# Antibody Fv design against a Lactobacillaceae cysteine desulfurase

Target, cysteine desulfurase from Lactobacillaceae (possibly a single domain): MAFAKENRLLGDNITYKINPSVKKFTLRDLGFNDTNAENFLYERSLDVNNPYGNGIRIKITFKNDLTGFKMSIVTGNGMQKVNIFKDEKHKSDVDQVRFILNNLIEREVIIEA

Starting Fv, with heavy chain (HC) and light chain (LC) each numbered sequentially: VH: EVQLQESGPSLVKPSQTLSLTCSVTGDSNIYQIRSWIRKFPGNKLEYMGYIFPKGTIYYHPSLKSRISITRDTSKNQYYLQLNSVTTEDTATYYCASRIIIVWGAGTTVTVSS VL: DIVLTQSPATLSVTPGDSVSLSCRASQSVGGDLHWYQQKSHESPRLLIKYASIRDSGIPSRFSGSGSGTDFTLSINSVETEDFGMYFCQQSQGPNVTFGGGTKLEIK

Here is the predicted structure of the unmutated complex.
């Protein structure tokens, strides 16, 4: 997946944009880690109550110069994208994703398009 | 300055439905979440649930079978309904906004026969 | 749910003392930890957001530190108006949780 100014998760109906006011300090404060390419990576399990369960994770990466980002929901090993929006068994994962993304909106990292 | 004011009964009988209204003034920001929080005797706080700006709702799992959060955006009001209350639902109820909480005035509800 | 454990439960001090209040999370919350003060018969008031950022209008005697699982609220030279309850809150979601509180009371 390529860096872009707008992103939508697989199966989602909400598009998100990078907020022009985003700051590197804010990303670090939110728990994004610097990568070898000096990008900013946030990765966490969506199942806070069962970290060893299905292993579904959200990954969010900002380009070092903050001109683009990418995001995906993947299996625990990171090899396959997961559509959490297509059935009810992922309801708690969807709740977690919405909370994470709305926290980024409140911190002025992204905006809802 | 945003202000949140709760209204509703101060006394509810067991097995009845608790209904509260939150009136929001001084706030034109449509991108903030709205939530209900309660404080039990003994100072335990519980985040009951929230409604996102686009209408998606999250309920605390322990309450999901008996809680309803709704809103009327034209009146800038949102509502809590808690069914089948017991004395254990006696608490001070706050409406709130944002993930970093801006608290309403609070209203104490006693559940007693 | 992420459990937040506050200690001590009660802290008895004389005005002018400096104190530290602890909040420990059962798993990392990064910097998504916030502190509130609640005085008798009042609504909670935000003191510190994102572990260390003082909210507007909060006196400089309040400060916050920590990240991950171990967080501290410090009050330099407690004033009589500071007595009350202090709560921490995590915002990792979707289940936002609070600590059990620390009561700051006059000795």
């Amino acid at each position: 997946m390529a860096f872009a100014k707008e992103n939508r998760l697989l199966g989602d109906n909400i598009t998100y944009k990078i907020n022009p006011s985003v700051k590197k300090f804010t990303l670090r404060d939110l728990g994004f880690n610097d990568t070898n390419a000096e990008n900013f990576l946030y990765e966490r399990s969506l199942d806070v109550n069962n970290p060893y369960g299905n292993g579904i994770r959200i990954k969010i990466t900002f380009k070092n110069d903050l001109t683009g980002f990418k995001m995906s929901i993947v299996t625990g090993n990171g090899m396959q994208k997961v559509n959490i929006f297509k059935d009810e068994k992922h309801k708690s994962d969807v709740d977690q994703v919405r909370f994470i993304l709305n926290n980024l909106i409140e911190r002025e990292v992204i905006i809802e398009a | 300055e945003v202000q949140l004011q709760e209204s509703g009964p101060s006394l509810v009988k067991p097995s009845q439905t608790l209904s509260l209204t939150c009136s929001v003034t001084g706030d034109s920001n449509i991108y903030q979440i709205r939530s209900w929080i309660r404080k039990f005797p003994g100072n335990k706080l519980e985040y009951m649930g929230y409604i996102f700006p686009k209408g998606t709702i999250y309920y605390h799992p322990s309450l999901k079978s008996r809680i309803s959060i709704t809103r009327d955006t034209s009146k800038n009001q949102y509502y809590l309904q808690l069914n089948s209350v017991t004395t254990e639902d006696t608490a001070t109820y706050y409406c709130a906004s944002r993930i970093i909480i801006v608290w309403g005035a609070g209203t104490t509800v006693t559940v007693s026969s | 749910d992420i459990v937040l454990t506050q200690s001590p439960a009660t802290l008895s001090v004389t005005p002018g003392d400096s104190v530290s209040l602890s909040c420990r999370a059962s798993q990392s919350v990064g910097g998504d930890l916030h502190w509130y003060q609640q005085k008798s018969h009042e609504s909670p008031r935000l003191l510190i957001k994102y572990a260390s950022i003082r909210d507007s209008g909060i006196p400089s005697r309040f400060s916050g530190s920590g990240s991950g699982t171990d967080f501290t609220l410090s009050i330099n030279s407690v004033e009589t108006e500071d007595f009350g309850m202090y709560f921490c809150q995590q915002s990792q979601g979707p289940n936002v949780t609070f600590g059990g509180g620390t009561k700051l009371e006059i000795k």

All structures and outcomes below are computational predictions, and none has been checked by experiment.

## 1. HC Y58N

With HC Y58N, the variant underperforms the starting design in silico. The mutation trades an aromatic ring in CDR-H2 for a small amide. Neither sequence docks reliably, so contacts cannot explain the difference, and the starting sequence remains the working design.

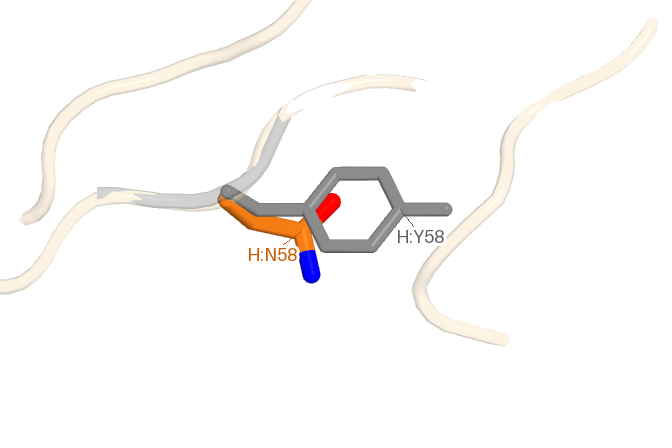
HC Y58N, with the old binder laid onto the new pose and no target residue near enough to draw; close-ups show old side chains in gray, new ones in orange and target residues in blue. The close-ups each come from a single predicted structure, whose polar contacts are dashed; the text goes by what most predictions agree on, which may be fewer bonds.

## 2. HC I99L, LC G31K and LC G93A

Predicted affinity falls when HC I99L, LC G31K and LC G93A are combined. The first rearranges a hydrophobic side chain in CDR-H3, while the others replace flexible glycines in CDR-L1 and CDR-L3. Placement on the target stays uncertain, and no single mutation can be blamed. The set is dropped.

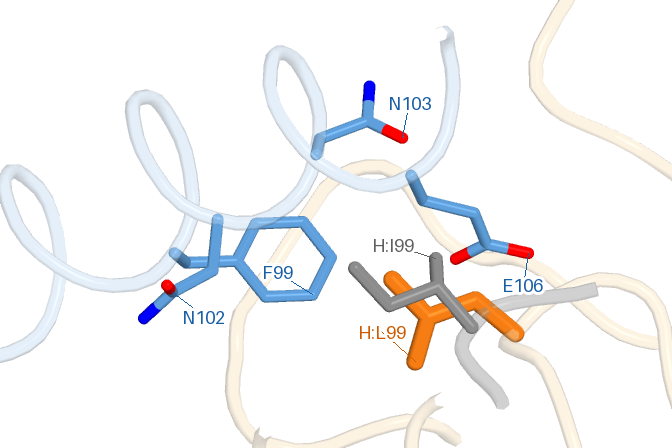
HC I99L with target Phe99, Asn102, Asn103 and Glu106.

## 3. HC I100D

The HC I100D variant is expected to be a weaker binder and is not kept. It puts a negative charge in place of a hydrophobic CDR-H3 side chain, but without a trustworthy complex before or after, the cause of the decline is unclear.

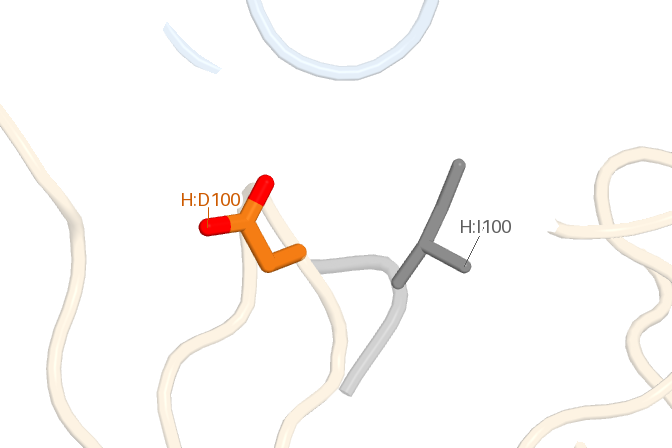
HC I100D, with the old binder laid onto the new pose and no target residue near enough to draw.

## 4. HC R98Y

HC R98Y underperforms in silico. CDR-H3 gives up a long, positively charged side chain for a neutral ring, and the binding mode remains unresolved, leaving no contacts to compare. HC Arg98 stays.

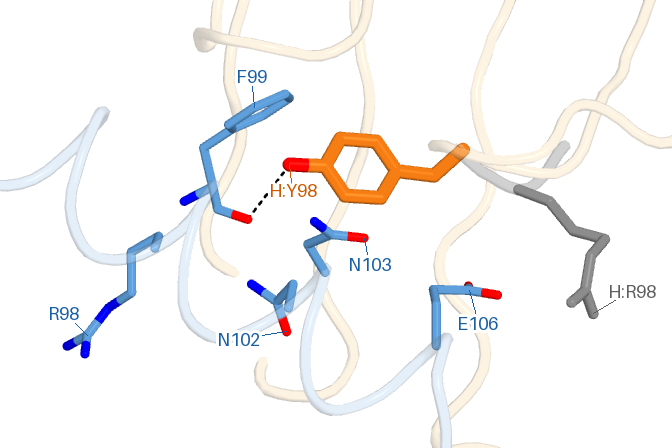
HC R98Y with target Arg98, Phe99, Asn102, Asn103 and Glu106.

## 5. LC Q92F

Predicted affinity rises with LC Q92F, and the variant becomes the working design. The Fv now settles into a defined position on the target. In CDR-L3, Phe92 lies against target Arg44, a strand residue, and hydrogen bonds to it through the backbone. An aromatic ring is a good partner for arginine's flat, charged head and aliphatic stem, which may help anchor the loop.

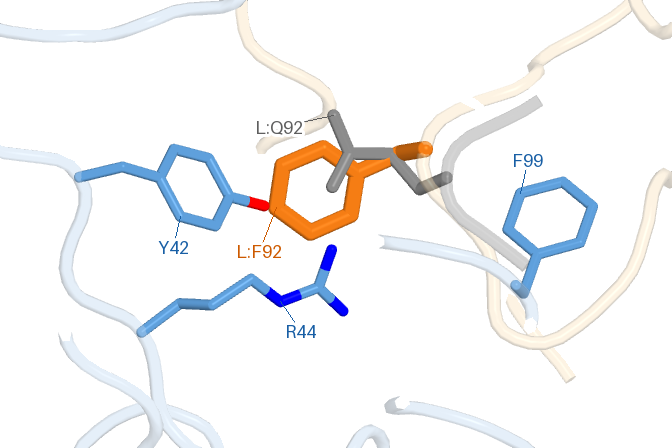
LC Q92F with target Tyr42, Arg44 and Phe99.

## 6. HC I99S

HC I99S is expected to make a much weaker binder. In the working design, HC Ile99 rests on a target helix at Phe99, Asn102, Asn103 and Glu106, and its backbone hydrogen bonds to Glu106. With serine, the Fv no longer docks reliably. The small, polar side chain probably cannot cover this surface, and Ile99 is retained.

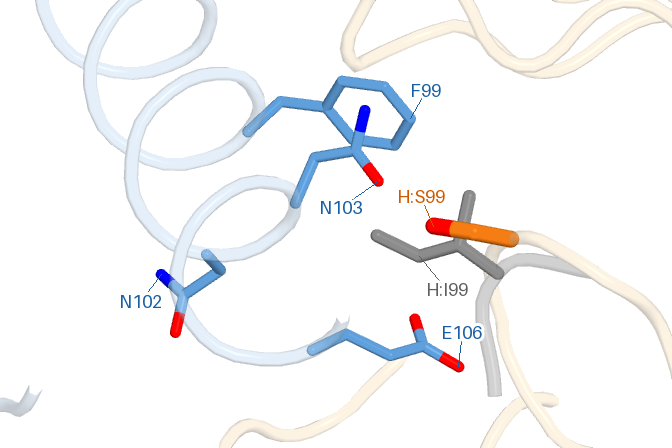
HC I99S, laid onto the earlier design's pose, with target Phe99, Asn102, Asn103 and Glu106.

## 7. HC I100N

With HC I100N, predicted affinity falls sharply and the mutation is discarded. HC Ile100 only grazes target Glu106, so its contacts do little to explain why the complex becomes uncertain. Since aspartate also fared poorly here, the hydrophobic side chain may help hold CDR-H3 in shape.

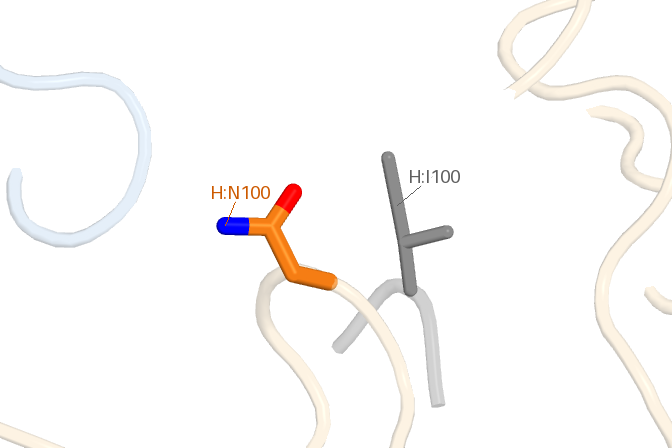
HC I100N, laid onto the earlier design's pose, with no target residue near enough to draw.

## 8. HC I99T

The HC I99T variant underperforms by a wide margin in silico and is set aside. Threonine keeps isoleucine's branching near the backbone, but it is shorter and carries a hydroxyl. The defined fit against target Phe99, Asn102, Asn103 and Glu106 disappears, suggesting that branching cannot substitute for nonpolar bulk.

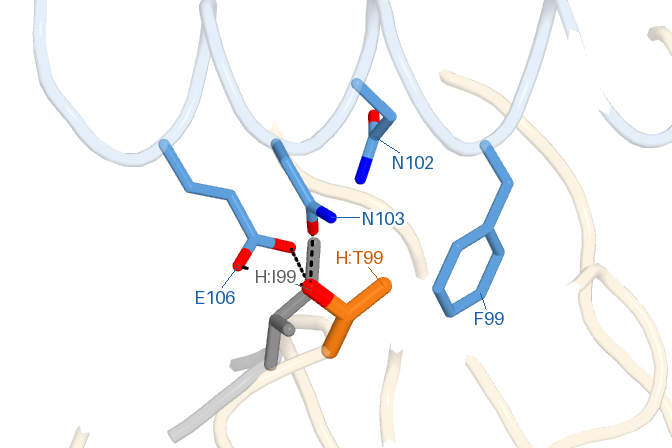
HC I99T with target Phe99, Asn102, Asn103 and Glu106.

## 9. LC I53D

LC I53D leaves predicted affinity about the same. LC Ile53, in CDR-L2, makes only glancing contact with target Phe25, while the aspartate sits near the like charge of target Asp29. That unfavorable pairing has little apparent cost, perhaps because it lies at the edge of the interface. The working design keeps Ile53.

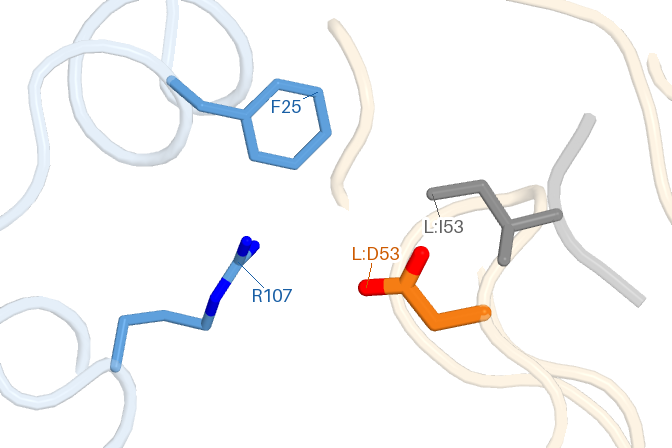
LC I53D with target Phe25 and Arg107.

## 10. LC Q27E, D32E and G93N

Together, LC Q27E, D32E and G93N are expected to give a weaker binder. The original residues all touch the target lightly: Gln27 at loop residues Val48, Asn49 and Pro51, Asp32 at Leu30, and Gly93 at Arg44, Val48, Gln96 and Phe99. The variant has no dependable binding mode. Added charge or polar bulk near these partly nonpolar surfaces could be responsible, but the effects cannot be separated. None is carried forward.

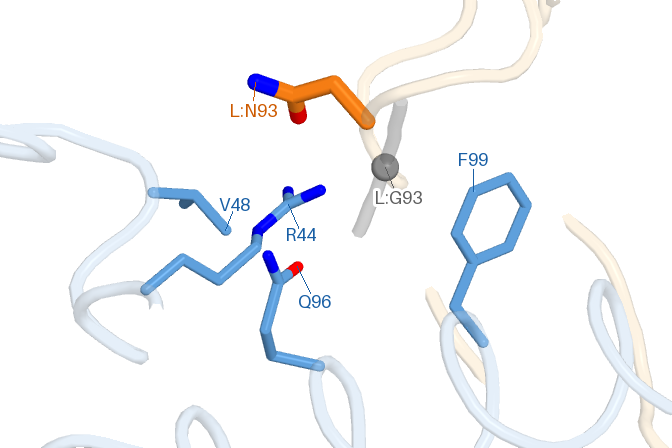
LC G93N with target Arg44, Val48, Gln96 and Phe99.

## 11. LC P94V

LC P94V outperforms the working design by a large margin in silico and is adopted. Pro94, in CDR-L3, sits against target Gln96. Valine extends that contact along the helix to Asp95 and Phe99 and adds a backbone hydrogen bond to Gln96.

Unlike proline, valine has a backbone NH and allows the loop more freedom, and its branched, nonpolar side chain suits a phenylalanine neighbor. These gains appear to outweigh the loss of packing between HC Ile99 and target Glu106.

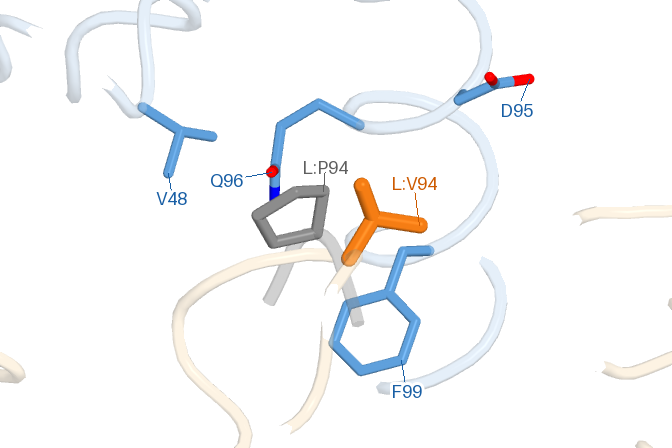
LC P94V with target Val48, Asp95, Gln96 and Phe99.

## 12. HC I33A, I57K and I99N

Predicted affinity drops steeply with HC I33A, I57K and I99N, and the set is rejected. Beforehand, Ile33 in CDR-H1 brushes target Asn102, and Ile57 in CDR-H2 has no consistent partner. Ile99 lies against target Phe99 and Asn103, with its backbone bonded to Glu106. The variant cannot be placed reliably. I99N is a plausible cause, given the other polar replacements at that position, but it is not isolated here.

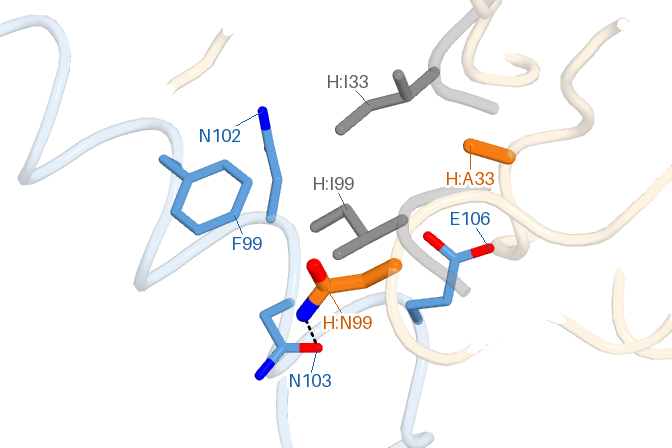
HC I99N and I33A with target Phe99, Asn102, Asn103 and Glu106.

## 13. HC I99K

The HC I99K variant is expected to be a far weaker binder. Although lysine could in principle pair with target Glu106, no clear complex emerges to replace isoleucine's fit against target Phe99 and Asn103. The site seems to need a compact hydrophobic group more than a complementary charge, so Ile99 stays.

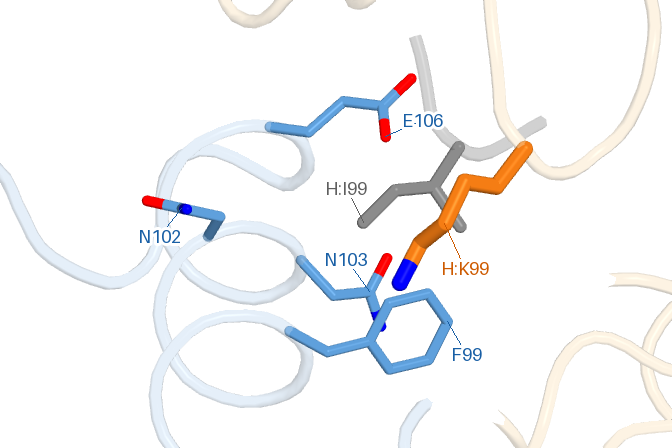
HC I99K with target Phe99, Asn102, Asn103 and Glu106.

## 14. HC R98K, HC I100W and LC V96F

Combining HC R98K, HC I100W and LC V96F makes the Fv underperform badly in silico. In the working design, HC Arg98 lies against target Glu106, the HC Ile100 backbone hydrogen bonds to the same residue, and LC Val96 in CDR-L3 meets target Phe99. Docking becomes uncertain after the change. The larger rings may crowd the loops, or lysine may be a poor stand-in for arginine, but the variant cannot distinguish these possibilities. It is not kept.

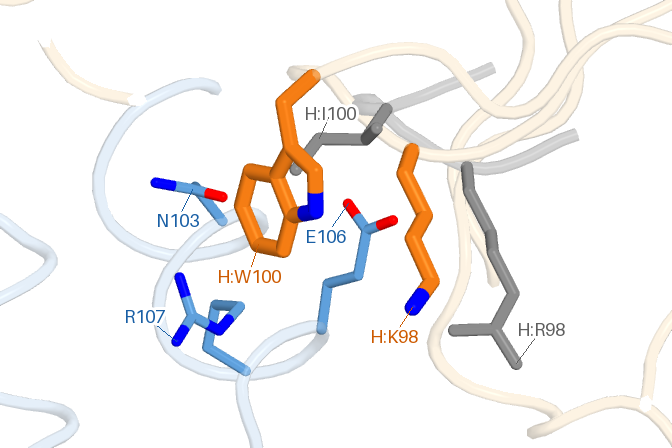
HC R98K and I100W with target Asn103, Glu106 and Arg107.

## 15. HC T56Y

HC T56Y is expected to yield a stronger binder and joins the working design. Thr56, in CDR-H2, makes no lasting contact with the target. Tyrosine reaches the helix, resting against target Val94, Asp95 and Arg98 and hydrogen bonding to both the side chain and the backbone of Asp95. Its long reach, broad ring and polar tip probably suit this mix of nonpolar and charged surface.

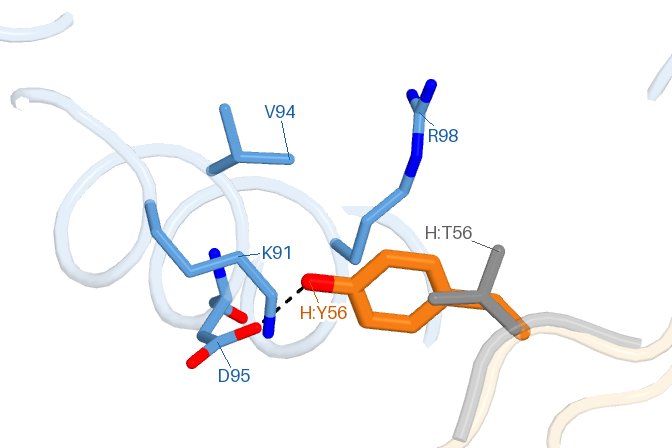
HC T56Y with target Lys91, Val94, Asp95 and Arg98.

## 16. LC G31K, Y50T and G93A

With LC G31K, Y50T and G93A, predicted affinity rises, and all three are carried forward. Gly31 has no regular partner, whereas Lys31 just reaches target Arg28 and Asp29. In CDR-L2, Tyr50 lies against target Leu30 and Arg107, while the smaller Thr50 only skims Asp29 and Arg107. Ala93 turns glycine's light contacts with target Val48, Gln96 and Phe99 into firmer packing against Val48.

Alanine's methyl group suits valine, and lysine may benefit from the nearby aspartate, but no mutation can be credited alone. G31K and G93A also appear in variant 2, which underperforms, so their value may depend on the surrounding sequence.

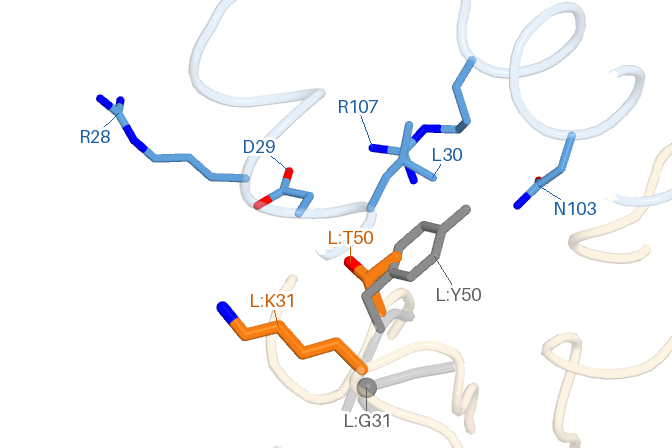
LC Y50T and G31K with target Arg28, Asp29, Leu30, Asn103 and Arg107.

## Final design

Variant 16 is the best design overall. It carries HC T56Y and LC G31K, Y50T, Q92F, G93A and P94V, has a confidently modelled interface, and is expected to be a much stronger binder than the starting Fv.

Final sequence: VH: EVQLQESGPSLVKPSQTLSLTCSVTGDSNIYQIRSWIRKFPGNKLEYMGYIFPKGYIYYHPSLKSRISITRDTSKNQYYLQLNSVTTEDTATYYCASRIIIVWGAGTTVTVSS VL: DIVLTQSPATLSVTPGDSVSLSCRASQSVGKDLHWYQQKSHESPRLLIKTASIRDSGIPSRFSGSGSGTDFTLSINSVETEDFGMYFCQQSFAVNVTFGGGTKLEIK

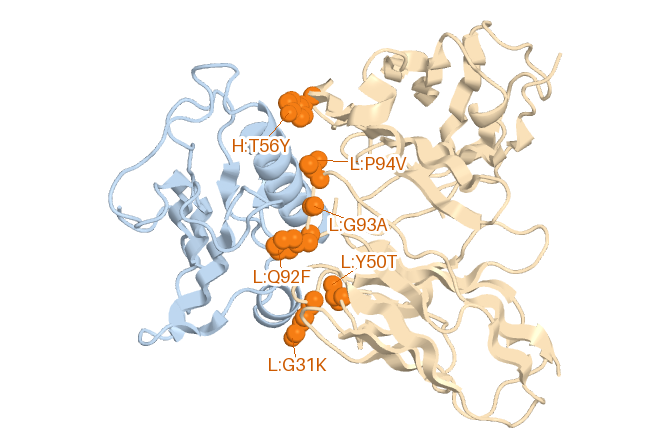
The final complex, with the target in pale blue, the binder in pale orange and side chains that differ from the start as orange spheres.

## What the target wants from a binder

The predictions favor a binder that covers the target helix from Lys91 to Arg107, with nonpolar and aromatic side chains around Phe99. HC Tyr50, Phe52 and Ile99 and LC Ser91, Val94 and Val96 all meet that residue. Single mutations best support isoleucine at HC 99 and, at LC 94, a small hydrophobic residue such as valine whose backbone can bond to target Gln96.

Polar contacts flank this core. Target Glu106 forms a salt bridge with HC Arg98 and hydrogen bonds with the backbones of HC Ile99 and Ile100. Toward the other end, the models favor tyrosine at HC 56, bonded to target Lys91 and Asp95, with HC Tyr58 also against Asp95. Beside the helix, they favor an aromatic ring at LC 92 on target Arg44, while LC Ile2, Gln27 and Ala93 meet target Val48.

The predictions argue against polar or charged side chains at HC 99 and 100, and against proline at LC 94. Replacing HC Arg98 or Tyr58 also looks unfavorable, though the single mutations there come from designs that do not dock reliably. An acid at LC 53, near target Asp29, offers no predicted gain.